The target was a bacterial FeoA domain protein.

Target sequence: MSLTDVQGGKRVRFVAVDGGRVLQGRLAALGLVPGAEIQVVQNEGRGPVILSVGSSRMALGRGMADKILVI

Starting antibody Fv, numbered sequentially along each chain: VH: QVQLVQSGGEVKKPGASVKVSCKASGYTFTIDAYSWVRQAPGQGLEWMGWINPKRGTYNYEQKFQGRVTMTTDTSTGTAYMELRSLTSDDTAVYYCARAYPAEVLSGFVLIMDVWGQGTTVTVSS VL: DIQLTQSPDSLAVSLGERATINCKSSQSLYHPDLEIDLLAWYQQKPGQPPKLLIYWASTRASGVPDRFSGSGSGTDFTLTISSLQAEDVAVYYCQQSHLEPWTFGGGTKVDIK

Structure prediction before any mutation:
Amino acid sequence: MSLTDVQGGKRVRFVAVDGGRVLQGRLAALGLVPGAEIQVVQNEGRGPVILSVGSSRMALGRGMADKILVI
Amino acid sequence: QVQLVQSGGEVKKPGASVKVSCKASGYTFTIDAYSWVRQAPGQGLEWMGWINPKRGTYNYEQKFQGRVTMTTDTSTGTAYMELRSLTSDDTAVYYCARAYPAEVLSGFVLIMDVWGQGTTVTVSS
Amino acid sequence: DIQLTQSPDSLAVSLGERATINCKSSQSLYHPDLEIDLLAWYQQKPGQPPKLLIYWASTRASGVPDRFSGSGSGTDFTLTISSLQAEDVAVYYCQQSHLEPWTFGGGTKVDIK
């Protein structure tokens, strides 16, 4: 499913991003690697999706969040 | 629980300096930036600057350039703001705030989500 | 520098009614990565520090009641309190973090009618 489909409070795992190697590398630097556990802190259906990955807060615009596949 | 506890109020003469402390607890100090904001009696809020110990960077509002120094002590988890050459116009409550970074693809953005209780600085002859 | 203009300077609202506060920015606060605007709203009661209510124009901070909502984009922003409670009597400030120096609006005092 797309990350934008995940309700706030849910835990999911990063599968992949619909993007090139540069984008994949940038996300990996933020801790988004295949199998990484993501807690969706906030997703109100509009505005950025707020995540917790490890000890870091991360924010993704909805356009980017739509490109991220999770299970 | 994240808390910022500031040093006590101070009375200063014009021309003196003041150094306000801001002790963080309940999290790892170095992962955040720290912002300083002041409020003169009956007035609104005025941003003074921020310091980011993780990135080793800082920026001050131009009117305070040359008079303000912001530092941190990572061993005690404390942020400091020193304001020099005080005048009566510097009479205010001084707040520290955690400028918590949210990582984004192009770097990070800062959110002032936790505030200290404030430190009253009174400058009078 | 980015100037923020709040309106009104003060308002009085009956308990349970809607309060609306506006903030206008002298230039766009848009952040391209987040696809939102870097505007925050704070509540301040006498003798207390500011409390973050809303950041990124519409994202509610942790622990903030659902009656508080932020909206708007670009240069025009609104804080709405959908059903005013007695504890909501305060001064409200908007703040931008798009361009340093970070600046605040002049504040809006909200009272009970």

All structures and effects on binding described here came from computational prediction, not from experiment.

The first step was VH E103K, and the predicted binding call was a loss. In the starting design, E103 of CDR-H3 lay against target M58 and formed backbone-to-backbone hydrogen bonds with target R57 and A59, much as neighboring strands do in a sheet. With lysine there, no reliable binding pose emerged. Reversing the charge near target R57 may have been unfavorable in this version of the loop, but without a dependable structure the cause remained uncertain. The starting design was kept.

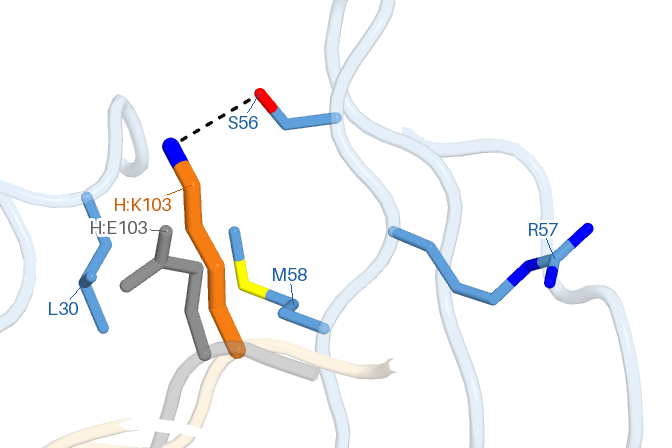
VH E103K is shown near target L30, S56, R57 and M58, with the old side chain in gray, the new one in orange and the target residues in blue. The close-ups each come from a single predicted structure, whose polar contacts are dashed; only those that persist from model to model count as bonds in the text.

The next step, VH S106T, was predicted to be about neutral for binding to the target. S106 of CDR-H3 had only grazed R26 on a target helix, and threonine, which adds a methyl group, made no lasting contact. The neighboring VH L105 also lost the hydrogen bond from its backbone to R26. Neither interaction appeared to matter much, and serine stayed.

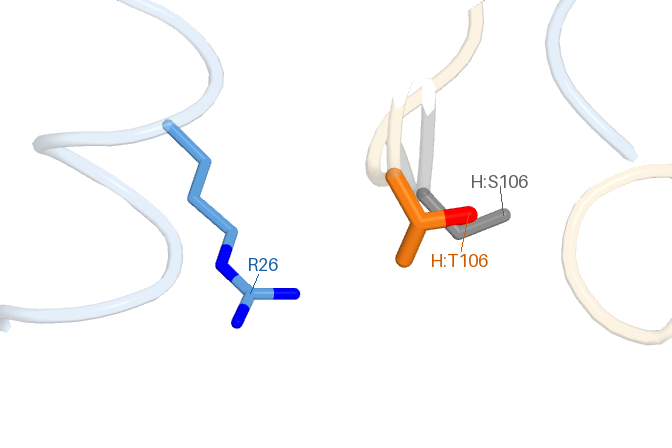
VH S106T is shown beside target R26.

Introducing VH L105I gave no real shift in predicted binding. Leucine at this CDR-H3 position had rested against target L23, R26, L27 and M64, with its backbone bonded to R26. Isoleucine kept L27 but otherwise met different partners, target L30 and L60. The two side chains are equal in size and differ in where they branch, so this largely hydrophobic patch probably accepted one set of contacts as readily as the other. Leucine was retained.

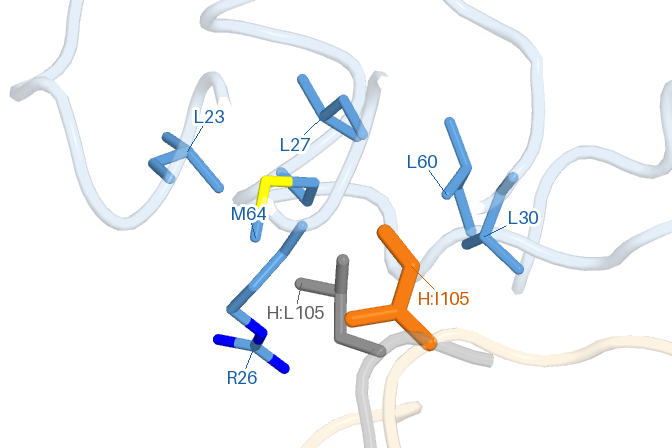
VH L105I is shown among target L23, R26, L27, L30, L60 and M64.

The model estimated that VL L34M left binding essentially unchanged. L34 of CDR-L1 had touched target P48 and A59, whereas the more flexible methionine touched only P48. Elsewhere, VL T59 gained a hydrogen bond to target R46. The lost and gained interactions may have balanced, or both may have been minor. The change was not carried forward.

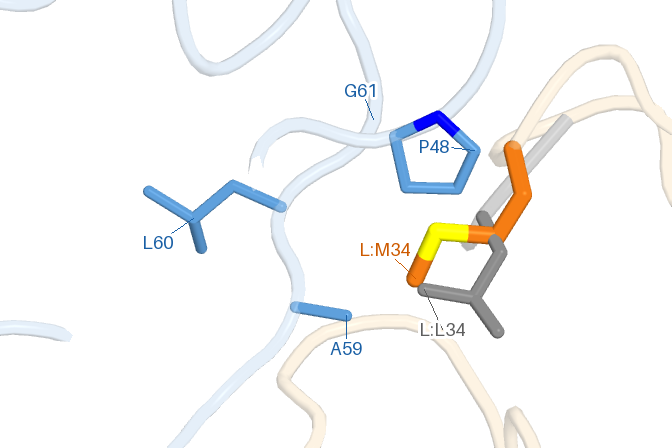
VL L34M is shown near target P48, A59, L60 and G61.

With VH Y100A, predicted affinity held about steady. The tyrosine in CDR-H3 had lain against target R57, and alanine scarcely reached it. An aromatic ring can make a good partner for arginine, yet removing this one cost little, which suggested that a visible contact need not be an important one. Tyrosine remained in place.

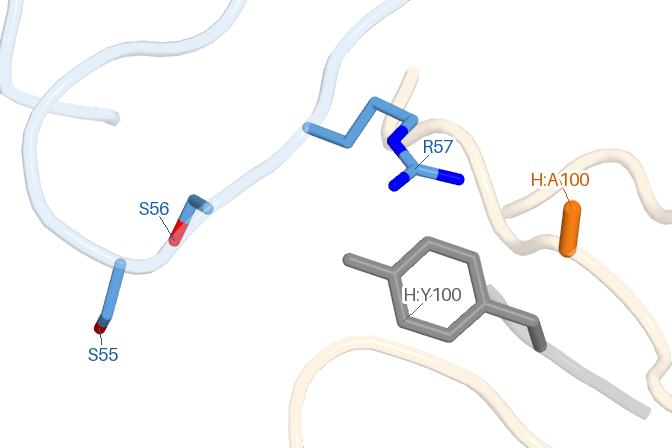
VH Y100A is shown near target S55, S56 and R57.

The predicted outcome of VH A102L, in brief, was far better. The small alanine in CDR-H3 had only brushed target R57 and A59. Leucine settled against I50, R57, M58 and A59, all on the target's strands. It most likely filled space that alanine had left empty, burying nonpolar surface right beside the backbone pairing at VH position 103. The hydrogen bond from the VH L105 backbone to target R26 disappeared, evidently at no great cost. This became the best design so far, and later steps built on it.

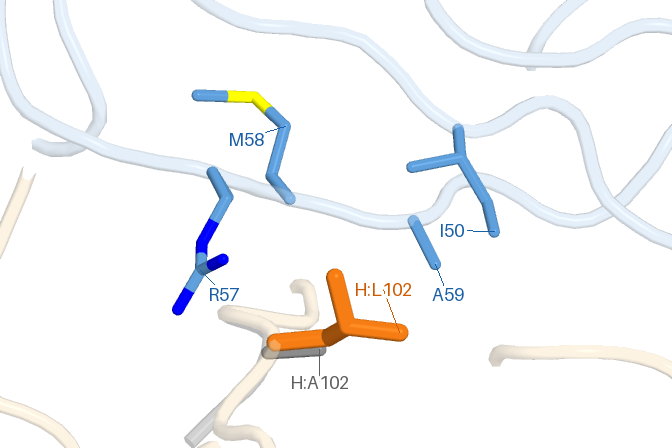
VH A102L is shown with target I50, R57, M58 and A59.

For VH L105W, the predicted binding call was a large loss. In the best design so far, L105 contacted target L27 and M64. Tryptophan gave these up for L23 and R26 and restored the backbone hydrogen bond to R26. The light chain was affected too: the backbone of VL S58 gained a hydrogen bond to target R46, while VL D33 lost its backbone pairing with target G61. A patch that had accepted both leucine and isoleucine apparently could not take the bulky ring without disturbing the wider fit. The change was dropped.

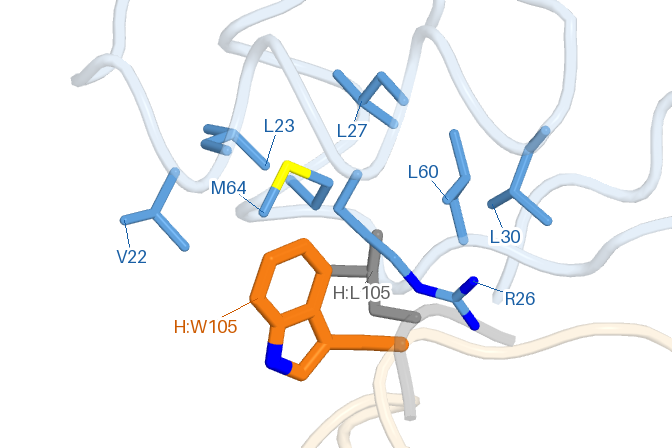
VH L105W is shown among target V22, L23, R26, L27, L30, L60 and M64.

For binding to the target, VH L102W was predicted to be strongly detrimental. Tryptophan still reached target I50 and R57, but lacked leucine's contacts with M58 and A59. In addition, VL Y55 lost its hydrogen bond to target Q42, and VL W56 lost touch with target A59. Taken together, the variants at position 102 suggested a space of limited size, which alanine underfilled, leucine matched and tryptophan crowded. Leucine was kept.

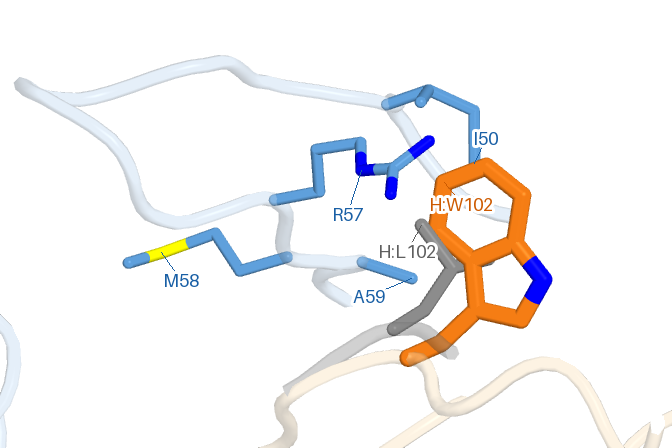
VH L102W is shown with target I50, R57, M58 and A59.

Introducing VH N52D produced no appreciable shift in computed binding. Neither asparagine nor aspartate at this CDR-H2 position made steady contact with the target, so the added negative charge presumably had no partner close enough to matter. The best design so far was unchanged.

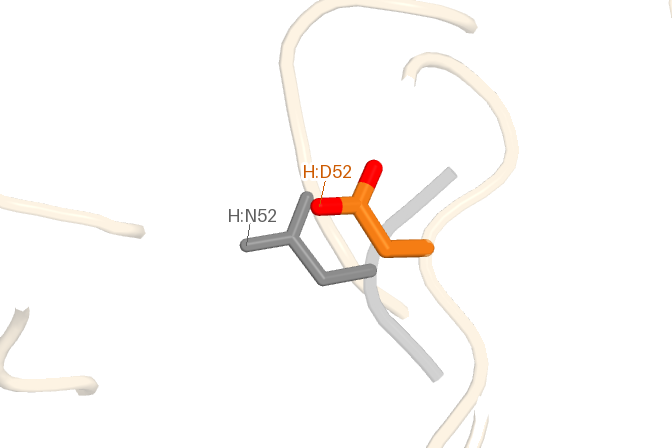
VH N52D is shown with no target residue near enough to be drawn.

The model estimated that VH D32V diminished binding. In the best design so far, D32 of CDR-H1 formed a salt bridge with target R57. Valine, uncharged and unable to form side-chain hydrogen bonds, made no lasting contact with the target. The decline was consistent with R57 needing an acidic partner at this spot, and aspartate stayed.

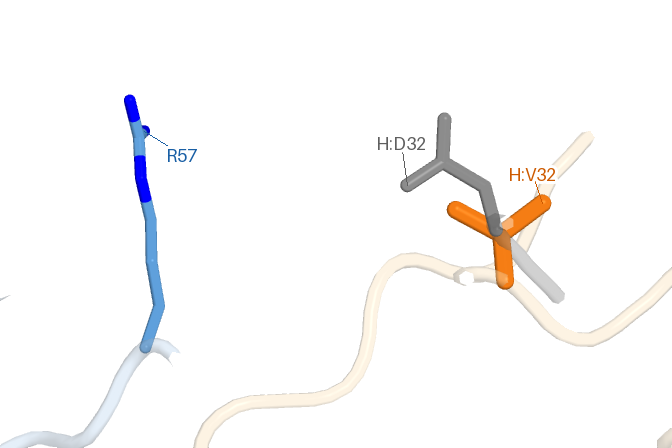
VH D32V is shown beside target R57.

As a result of VL E35W, predicted affinity fell sharply. E35 of CDR-L1 had been hydrogen bonded to the backbone of target G63, near the start of a helix. Such sites expose backbone NH groups and tend to suit a carboxylate, which tryptophan cannot imitate. The variant yielded no trustworthy pose, so the missing bond and the added bulk could not be separated as causes. Glutamate was retained.

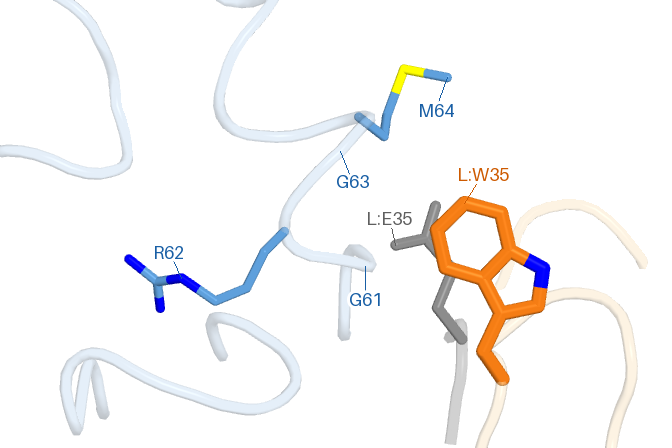
VL E35W is shown near target G61, R62, G63 and M64.

The prediction for VH I31M + E103K was, in a word, better. I31 of CDR-H1 had made no steady contact, whereas methionine lay against target R57 and hydrogen bonded to it through its own backbone. At position 103, glutamate had been touching target L30, R57 and M58. Lysine kept L30 and M58, traded the side-on contact with R57 for one with S56, and added a hydrogen bond to S56. The backbone pairing with R57 and A59 survived.

E103K alone had been unfavorable in the first step, but that design had lacked both VH L102 and VH M31. Either might have helped the loop accommodate lysine, or methionine might have supplied the whole gain, so neither change could be credited separately. The pair was carried forward as the best design so far.

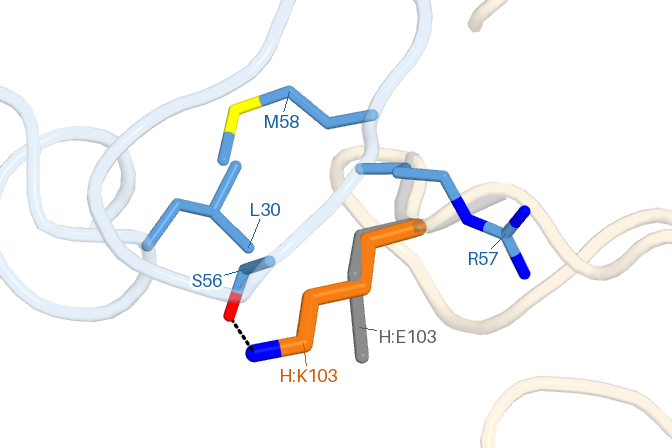
VH E103K, one of the changes in this step, is shown with target L30, S56, R57 and M58.

The predicted binding call for VL P32S was essentially no change. Neither proline nor serine at this CDR-L1 position held any contact with the target, and the loop seemed to tolerate losing proline's rigidity. The backbone hydrogen bond from VH M31 to target R57 vanished, a distant effect that the local contacts did not explain. Proline was kept.

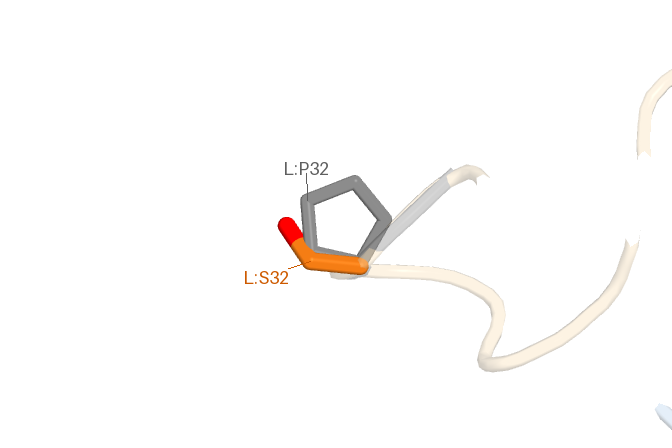
VL P32S is shown with no target residue within drawing range.

For binding to the target, VL S58K was computed to be roughly neutral. Serine in CDR-L2 had only skimmed target R46, and lysine did the same. Like charges might have been expected to repel, but these long, flexible side chains probably had room to avoid each other. The change was not adopted.

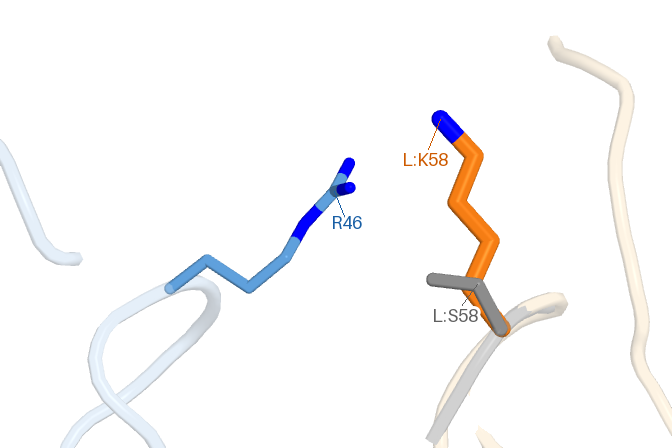
VL S58K is shown beside target R46.

Introducing VH P101K brought an improvement in predicted binding. P101 of CDR-H3 had made only glancing contact with target R57. Lysine hydrogen bonded to R57 through its backbone, while VH M31 lost its own backbone bond to that residue. Proline lacks a backbone NH and restricts the shape of a loop, so the gain may have come from freeing the main chain rather than from adding a positive charge. The change was kept.

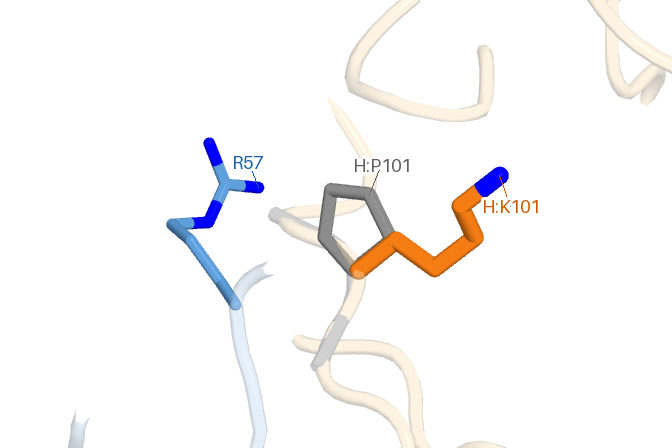
VH P101K is shown beside target R57.

The best design overall carried VH I31M + P101K + A102L + E103K with an unchanged VL. It was predicted to bind far better than the starting design, and its interface was modelled with confidence.

Final design: VH: QVQLVQSGGEVKKPGASVKVSCKASGYTFTMDAYSWVRQAPGQGLEWMGWINPKRGTYNYEQKFQGRVTMTTDTSTGTAYMELRSLTSDDTAVYYCARAYKLKVLSGFVLIMDVWGQGTTVTVSS VL: DIQLTQSPDSLAVSLGERATINCKSSQSLYHPDLEIDLLAWYQQKPGQPPKLLIYWASTRASGVPDRFSGSGSGTDFTLTISSLQAEDVAVYYCQQSHLEPWTFGGGTKVDIK

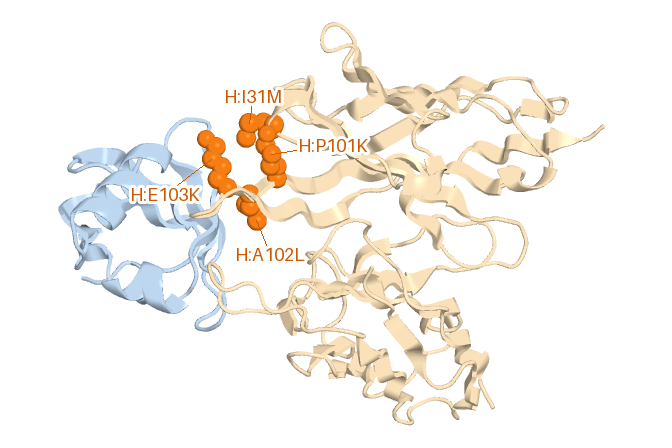
The final complex is shown with the target in pale blue, the binder in pale orange and the side chains that differ from the start as orange spheres.

Above all, the predictions favored a close fit along the target strand from S56 to A59. That meant a medium-sized aliphatic side chain, leucine, at VH 102 against target I50, R57, M58 and A59, with the backbone of VH 103 paired alongside. Target R57 was the hub, best served by an acidic residue at VH 32 and by lysine rather than proline at VH 101. Methionine at VH 31 and lysine at VH 103 were favored as a pair, in a design that already had VH L102. On the helical side, the predictions accepted leucine or isoleucine at VH 105 and favored glutamate at VL 35 against the backbone of target G63. VL D33, L34, I36, Y55, W56 and S58 completed the modelled interface around target Q42, R46, P48, I50 and A59 to G61.

The changes tried at VH 52, 100 and 106 and at VL 32, 34 and 58 made little predicted difference. What the predictions disfavored was removing the salt bridge to target R57, placing lysine at VH 103 in the otherwise unaltered starting design and, most strongly, putting tryptophan at VH 102, VH 105 or VL 35.